Designing a nanobody against a bacterial DUF433 domain-containing protein

The target, a bacterial DUF433 domain-containing protein: MAVAVQKMKVHPYIVKHKGVCGGRSIIDGTRIPVWSLIKWYKLGMSLEDIIRDFPQLPPSHIHDAFSYYYDHQEEIESDIQENDNESYFRKMINEKVVS

The starting nanobody, numbered sequentially and not by an antibody scheme: QVQLVESGGGLVQPRGSLRLSCAASGFTIKFAIVSWYRQAPGKEREMVSTIERMSDDANYSDSVKGRFTISRDNAKNTVYLHMNSLKPEDTAVYYCNAEAPFNNPWGQGTQVTVSS

Predicted structure:
């Protein structure tokens, strides 16, 4: 007898914690934000390269971060943009202090 | 498991040459900024050379410019420092550091001694 299956968008390895990475989505048990993985992927790092760089994590955690991104693209794209803006502001402040 | 291992150090005469290797394991060197530093006895660690991520763009300190060349071999997951025209003042322990996307390891160092 077949059981009815409801499709659920569940990302068991992605969490948010107050005070960690500004409350942005991270891989559970780490301080690795999803937006950082996606940023490096966009810059040319393959999924296999990213998995290689985290030998202590099961590949399922990295894949879950990417699945989360595709279900939450607006959130993660905004996180990437906010990170770039913060780096820009810090650069401008440092230039003023030096002069 | 994330590791950098330097090798290639040794004793060399003035105006001699050495090639140092910085081999990475547990991460991909292609996406790292890799830097060589050195520290002579009683002195602070100083930057020698840097190679940028995903490119051959390199920077050198004034003291080694024109004599040292940094390079990257992504197939071997290794960065090299080619040292020519060595002087006694190049005597130091040489360290590599990688600023990788998700980690920032240091090697344990390799001794370079240029006899006077």
């Amino acid at each position: 007898m077949a059981v009815a299956v409801q499709k659920m968008k569940v990302h068991p390895y992605i969490v948010k914690h107050k005070g960690v990475c500004g409350g942005r989505s991270i891989i559970d048990g780490t301080r690795i934000p999803v937006w950082s993985l996606i940023k490096w992927y966009k810059l040319g790092m393959s999924l296999e390269d990213i998995i290689r760089d985290f030998p202590q994590l099961p590949p399922s955690h990295i894949h879950d971060a990417f699945s989360y991104y595709y279900d939450h693209q607006e959130e993660i794209e905004s996180d990437i943009q906010e990170n770039d803006n913060e780096s820009y502001f810090r650069k401008m402040i440092n230039e003023k202090v030096v002069s | 498991q994330v590791q950098l291992v330097e090798s290639g150090g040794g004793l060399v005469q003035p105006r001699g040459s050495l090639r140092l290797s910085c081999a990475a394991s547990g991460f991909t060197i292609k996406f790292a900024i890799v830097s060589w530093y050195r520290q002579a006895p009683g002195k602070e660690r100083e930057m020698v050379s840097t190679i940028e991520r995903m490119s051959d763009d390199a920077n050198y300190s004034d003291s080694v410019k024109g004599r040292f060349t940094i390079s990257r071999d992504n197939a071997k997951n290794t960065v090299y420092l080619h040292m020519n025209s060595l002087k006694p003042e190049d005597t130091a322990v040489y360290y590599c550091n990688a600023e990788a996307p998700f980690n920032n390891p240091w090697g344990q160092g390799t001794q370079v001694t240029v006899s006077s």

All structures and effects on binding here are computed predictions, presumably reasonable guesses, and none is measured.

Round 1. Suppose F27S is introduced into the binder's CDR1 loop. What happens to its binding? Prediction: It likely improves. Binder Phe27 rests against target Asp53, whereas serine makes a hydrogen bond to it, and a small hydroxyl plausibly suits an acidic partner better than a greasy ring does. The pose also shifts: binder Thr28 loses its backbone hydrogen bond to Asp53, binder Gln1 gains a backbone-to-backbone bond with that residue, and binder Phe102 comes into contact with it. The F27S variant becomes the incumbent, the design on which further mutations are made.

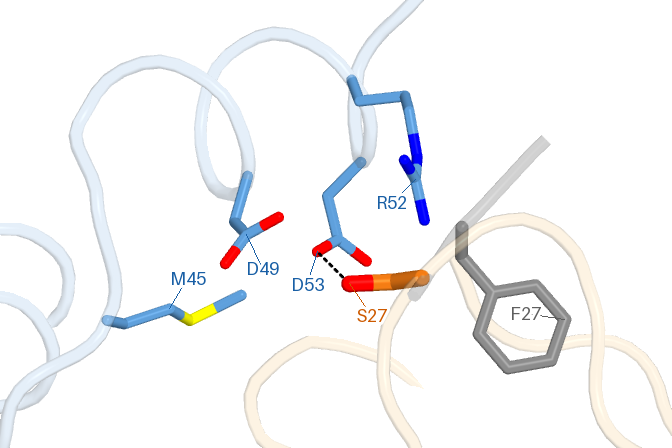
F27S is shown with target Met45, Asp49, Arg52 and Asp53, the old side chain in gray, the new one in orange and the target residues in blue. In every panel, a dashed line is a polar contact in that particular model; the text goes by what most predictions agree on, which may be fewer bonds.

Round 2. Is it correct to say that a variant with G26P and T28N, both in CDR1, outperforms the incumbent? Prediction: Yes, it is expected to bind better. Binder Gly26 only grazes target Arg52 and Asp53, while proline settles against target Arg52 and Pro55. Binder position 28 just brushes target Asp49 before and after. Proline may help by adding contact surface and stiffening the loop, but neither mutation is tested alone. Both are carried forward.

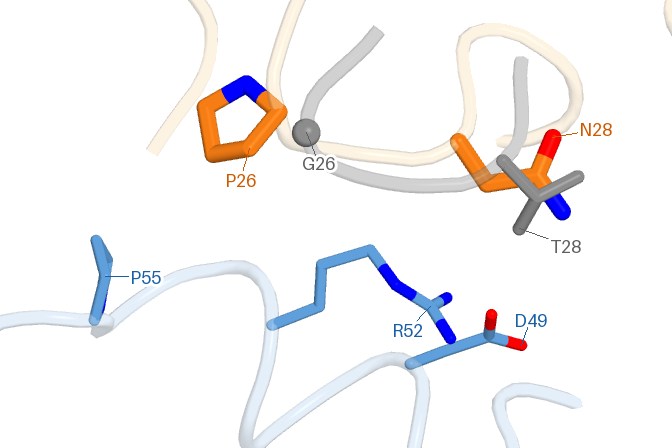
G26P and T28N are shown with target Asp49, Arg52 and Pro55.

Round 3. Should you expect P26L in CDR1 and F102R in CDR3 to leave binding intact, or change it? Prediction: They likely change it, much for the worse. In the incumbent, Pro26 touches target Arg52 and Pro55, and Phe102 nestles among target Ser36, Leu37, Trp40, Met45, Asp53 and Phe54. The variant cannot be placed reliably on the target. A charge in that largely hydrophobic pocket is a plausible cause, though losing the proline may also matter.

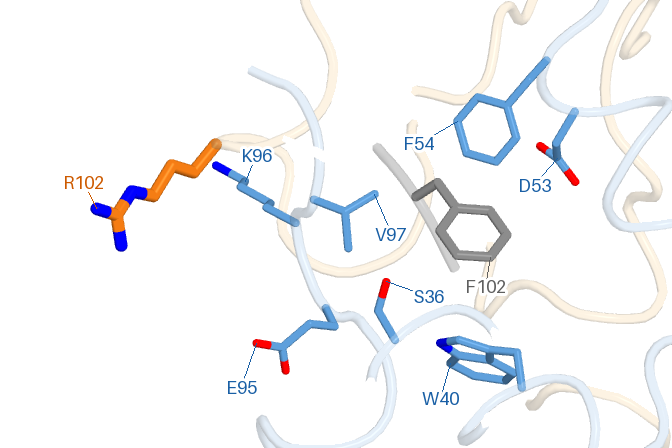
F102R is shown with the variant laid onto the earlier pose, beside target Ser36, Trp40, Asp53, Phe54, Glu95, Lys96 and Val97.

Round 4. Suppose the binder receives S27F in CDR1 and N104F in CDR3. What happens to its binding? Prediction: It probably weakens greatly. Phenylalanine at position 27 removes the hydroxyl that bonds to target Asp53, while binder Asn104 has no lasting target contact to lose. No trustworthy pose emerges. The direction agrees with round 1, but the effects of the two mutations cannot be separated, and neither is kept.

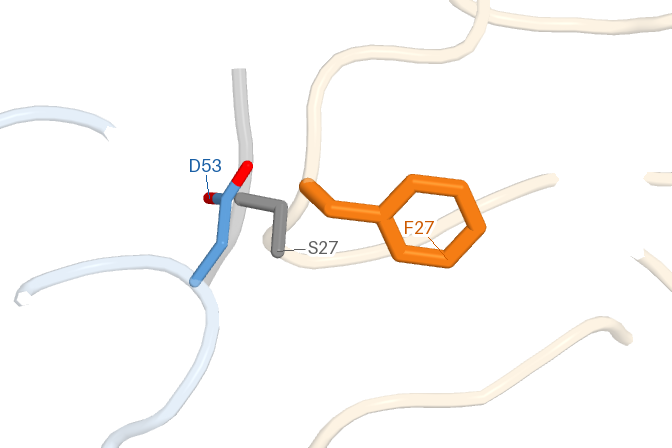
S27F is shown with target Asp53.

Round 5. Does a variant with F31Y in CDR1 and E99T in CDR3 outperform the incumbent? Prediction: No, its modelled binding is on par. Binder Phe31 lies against target Gly44 and Met45, whereas tyrosine lies against Met45 and Asp49 and forms a hydrogen bond with the latter. Binder Asn28 also gains contact with Asp49, and position 99 has no steady partner in either form. An extra hydrogen bond need not bring a net gain, and the incumbent stays.

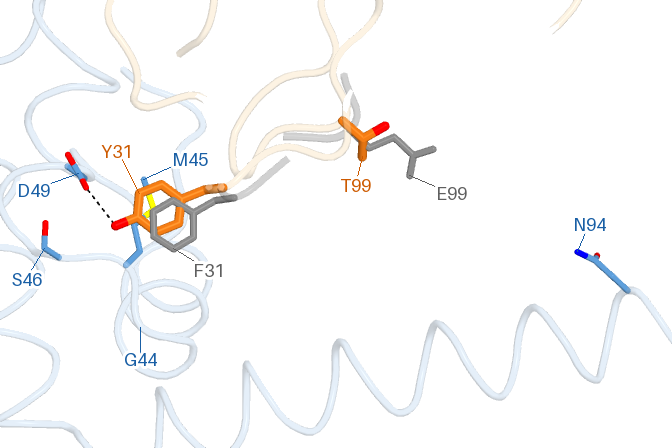
F31Y and E99T are shown with target Gly44, Met45, Ser46, Asp49 and Asn94.

Round 6. Should you expect N104R in CDR3 to leave binding intact, or change it? Prediction: It probably leaves it intact. The pose shifts, but neither asparagine nor arginine holds a steady contact with the target, which may be why the added length and charge matter little. The mutation is not kept.

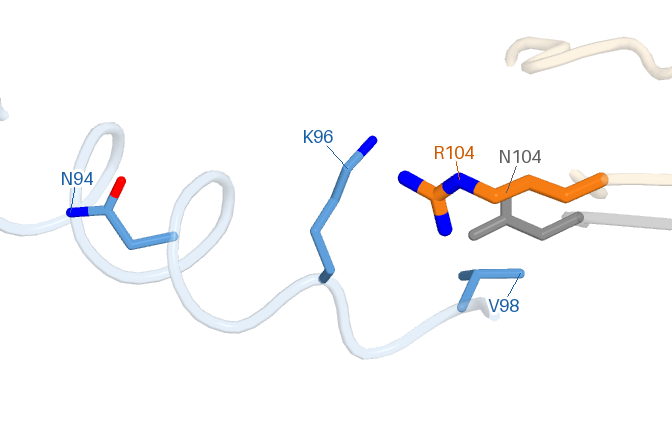
N104R is shown with target Asn94, Lys96 and Val98.

Round 7. Suppose F102H is introduced into CDR3. What happens to binding? Prediction: It likely becomes far weaker. The pose shifts, and histidine makes a hydrogen bond to target Ser36 and stays against Phe54, but loses the phenylalanine's contacts with target Leu37, Trp40, Met45 and Asp53. A smaller, more polar ring seems a poor substitute in this hydrophobic pocket. The binder keeps Phe102.

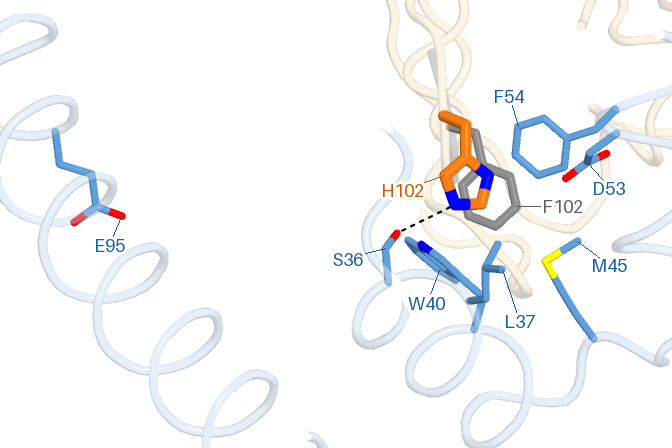
F102H is shown with target Ser36, Leu37, Trp40, Met45, Asp53, Phe54 and Glu95.

Round 8. Is it correct to say that the D57N variant outperforms the incumbent? Prediction: No, the two are expected to bind about equally. The mutation removes a negative charge from CDR2, at a position where neither residue consistently touches the target. The incumbent is unchanged.

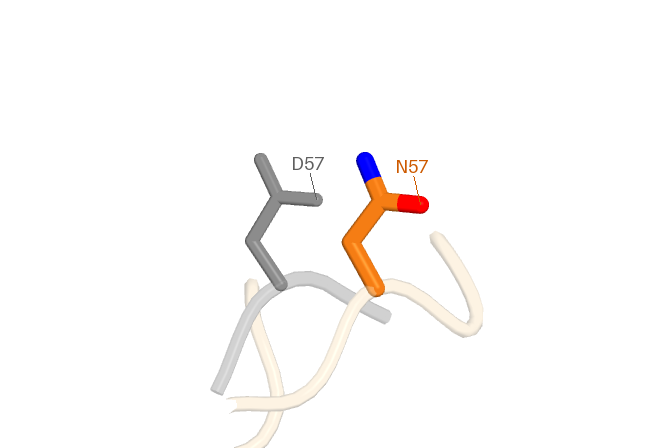
D57N is shown, with no target residue close enough to be drawn.

Round 9. Should you expect R53M in the binder's CDR2 to preserve binding, or change it? Prediction: It probably changes it, greatly for the worse. Binder Arg53 leans on target Trp40, whereas methionine finds no stable contact and the nanobody adopts a different pose. Arginine's flat, positive end group often pairs well with aromatic rings, so it may help to orient the binder here. Arg53 stays.

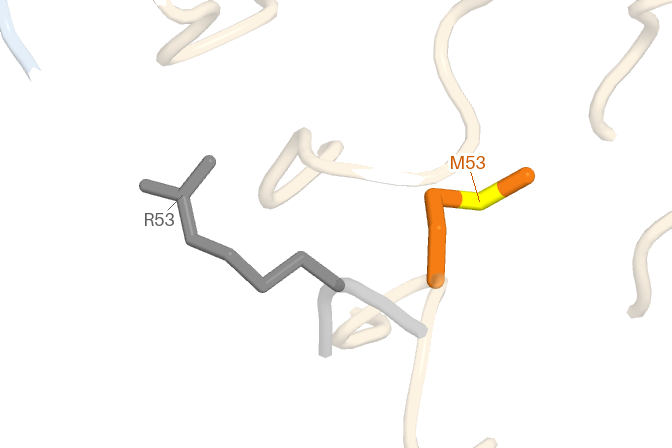
R53M is shown with the old binder laid onto the new pose, and no target residue is close enough to be drawn.

Round 10. Suppose the binder carries F102Y in CDR3. What happens to its binding? Prediction: It probably weakens. In a shifted pose, tyrosine forms hydrogen bonds with target Ser36 and with the backbone of Ser36 and Leu37. It keeps the phenylalanine's other neighbours except target Met45. The loss is milder than with histidine, but the new bonds apparently do not repay the cost of fitting a polar group into the pocket. Phe102 is retained.

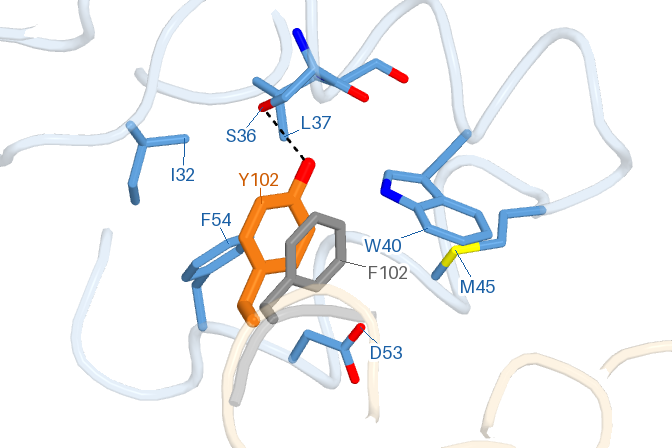
F102Y is shown with target Ile32, Ser36, Leu37, Trp40, Met45, Asp53 and Phe54.

Round 11. Does a variant with P26L in CDR1 and R53V in CDR2 outperform the incumbent? Prediction: No, it is expected to bind far worse. The mutations replace the proline that meets target Arg52 and Pro55 and the arginine that meets target Trp40, and the resulting pose is too uncertain to read. Round 9 suggests that losing the arginine could be enough, so the leucine's share is unknown. Both are dropped.

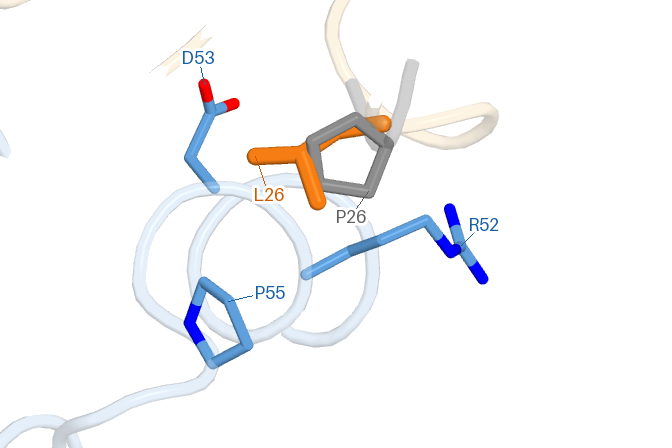
P26L is shown with the variant laid onto the earlier pose, beside target Arg52, Asp53 and Pro55.

Round 12. Should you expect N103H in CDR3 to leave binding intact, or change it? Prediction: It likely changes it for the better. Binder Asn103 has no steady partner, but histidine rests against target Asp53 and makes a hydrogen bond to its backbone. Binder Gln1 loses its own backbone bond to Asp53. The trade may pay because the ring supplies both a bond and close contact, right beside Phe102. N103H joins the incumbent.

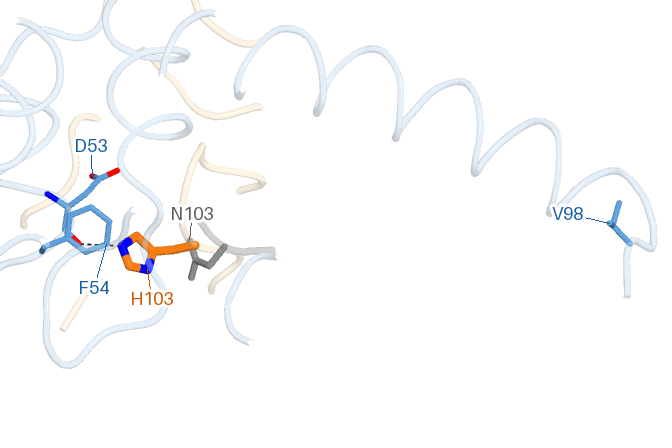
N103H is shown with target Asp53, Phe54 and Val98.

Round 13. Suppose S27Y and F31R are introduced together into CDR1. What happens to binding? Prediction: It likely falls sharply. In the incumbent, Ser27 bonds to target Asp53, and Phe31 covers target Gly44, Met45 and Asp49. The variant has no dependable pose. Tyrosine may be too bulky at position 27, or arginine may cover the methionine poorly, but the pair does not reveal which. Neither is kept.

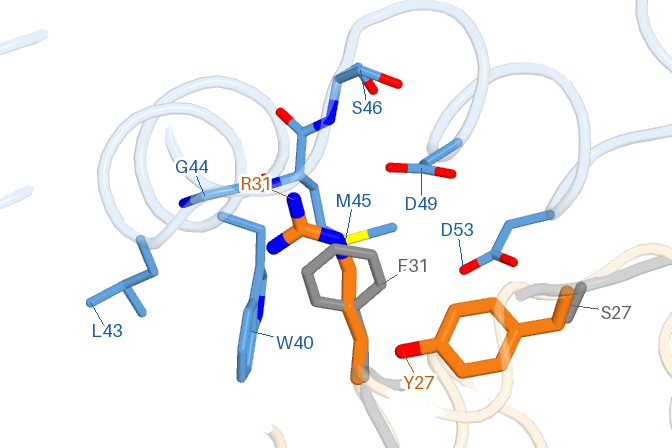
S27Y and F31R are shown with the variant laid onto the earlier pose, beside target Trp40, Leu43, Gly44, Met45, Ser46, Asp49 and Asp53.

Round 14. Is it correct to say that the S27D variant outperforms the incumbent? Prediction: No, its computed binding is far worse. The CDR1 serine's hydrogen bond to target Asp53 gives way to a negative charge close to that same acid. Repulsion is the likely explanation, and a new contact between binder Met54 and target Leu43 does not make up for it. Ser27 stays.

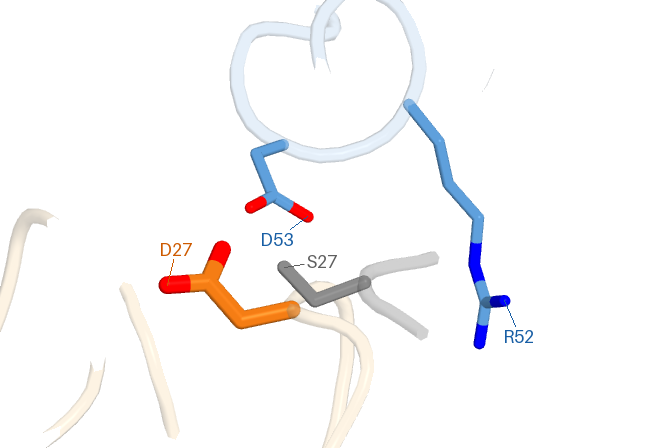
S27D is shown with target Arg52 and Asp53.

Round 15. Should you expect N28T in CDR1 and E52R in CDR2 to preserve binding, or change it? Prediction: They probably change it, much for the worse. In the current incumbent, Asn28 touches target Asp49 and forms a hydrogen bond with it, while threonine keeps only the touch. Binder Pro26 also loses a backbone hydrogen bond to target Arg52, and binder Phe31 loses contact with Asp49. A loosened CDR1 may explain the drop. Binder position 52 has no steady target contact either way, yet its charge reversal could act indirectly. Both mutations are set aside.

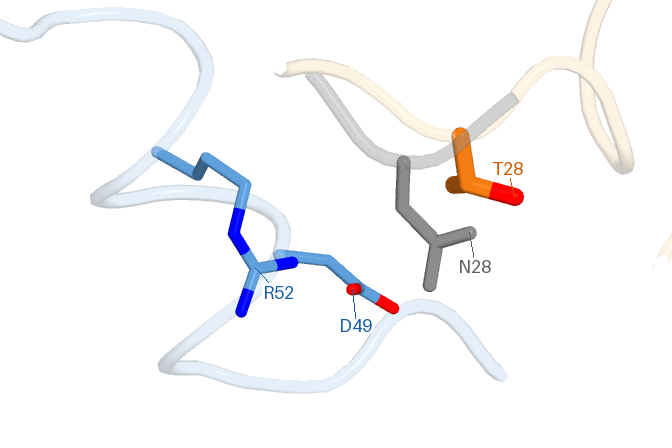
N28T is shown with target Asp49 and Arg52.

Round 16. Suppose the binder receives P26H in CDR1 and P101D in CDR3. What happens to its binding? Prediction: It probably weakens severely. Binder Pro26 bonds through its backbone to target Arg52 and touches Pro55, while binder Pro101 sits against target Trp40 and Met45. With both replaced, no convincing arrangement is found. A charge beside those hydrophobic residues could be costly, as could floppier loops. Both prolines stay.

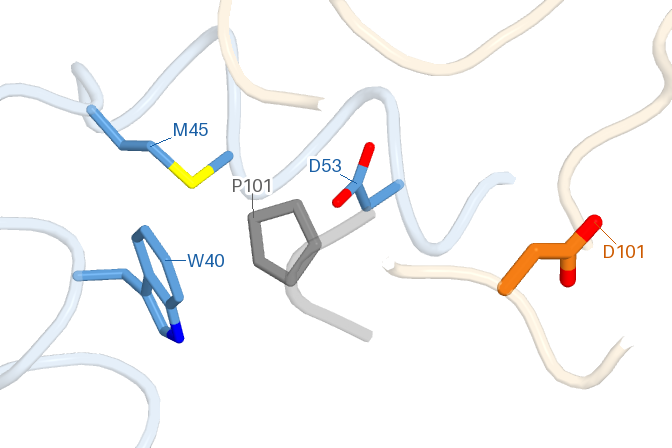
P101D is shown with the variant laid onto the earlier pose, beside target Trp40, Met45 and Asp53.

Round 17. Does a variant with F31Y in CDR1 and P101Q in CDR3 outperform the incumbent? Prediction: No, its expected binding is far poorer. Binder Phe31 and Pro101 both touch target Met45 in the incumbent, but the variant's placement is too doubtful to give new contacts. Because F31Y is tolerated alongside E99T in round 5, suspicion falls on the flexible, polar glutamine, although P101Q is not tested alone. The incumbent stands.

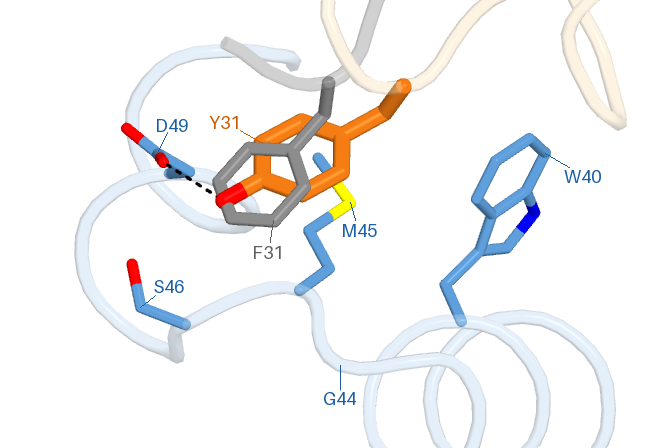
F31Y is shown with target Trp40, Gly44, Met45, Ser46 and Asp49.

Round 18. Should you expect D57N, now in a binder carrying His103, to leave binding intact or change it? Prediction: It likely leaves it intact. As in round 8, neither aspartate nor asparagine at this CDR2 position steadily engages the target. The mutation is not adopted.

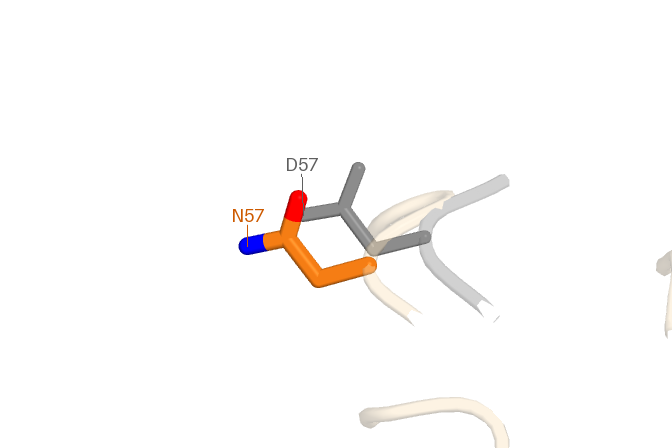
D57N is shown, with no target residue near enough to appear.

The best design overall is the incumbent from round 12, which carries G26P, F27S, T28N and N103H. It is predicted to bind far better than the starting nanobody, and its interface is modelled with moderate confidence.

Its sequence: QVQLVESGGGLVQPRGSLRLSCAASPSNIKFAIVSWYRQAPGKEREMVSTIERMSDDANYSDSVKGRFTISRDNAKNTVYLHMNSLKPEDTAVYYCNAEAPFHNPWGQGTQVTVSS

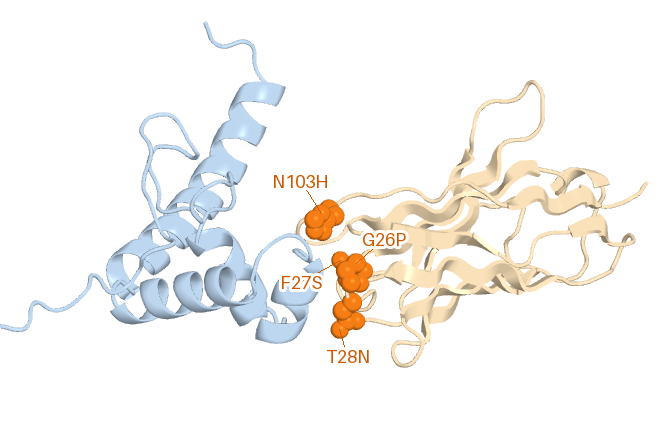
The whole final complex is shown with the target in pale blue, the binder in pale orange and the side chains that differ from the start as orange spheres.

The predictions favor a binder that covers the target's hydrophobic patch with closely fitting side chains. Binder Phe102 sits among target Leu37, Trp40, Met45 and Phe54, where a plain nonpolar ring does better than tyrosine and far better than histidine, despite their hydrogen bonds. Binder Arg53 against target Trp40 is strongly preferred to methionine. A compact Pro101 and an aromatic ring at binder position 31 appear to suit the surface around target Met45, though that evidence comes only from paired mutations.

Along the target's charged edge, the predictions favor hydrogen-bonding partners without a negative charge: a small Ser27 and His103 for target Asp53, and Asn28 for target Asp49. Asn28 shares its credit with binder Pro26, which meets target Arg52 and Pro55. The changes to avoid are an acid or a bulky ring at binder position 27, polar or charged groups at 102 and probably 101, and the loss of Arg53. Altering the charge at binder positions 57 and 104, which lack steady target contacts, is predicted to offer little.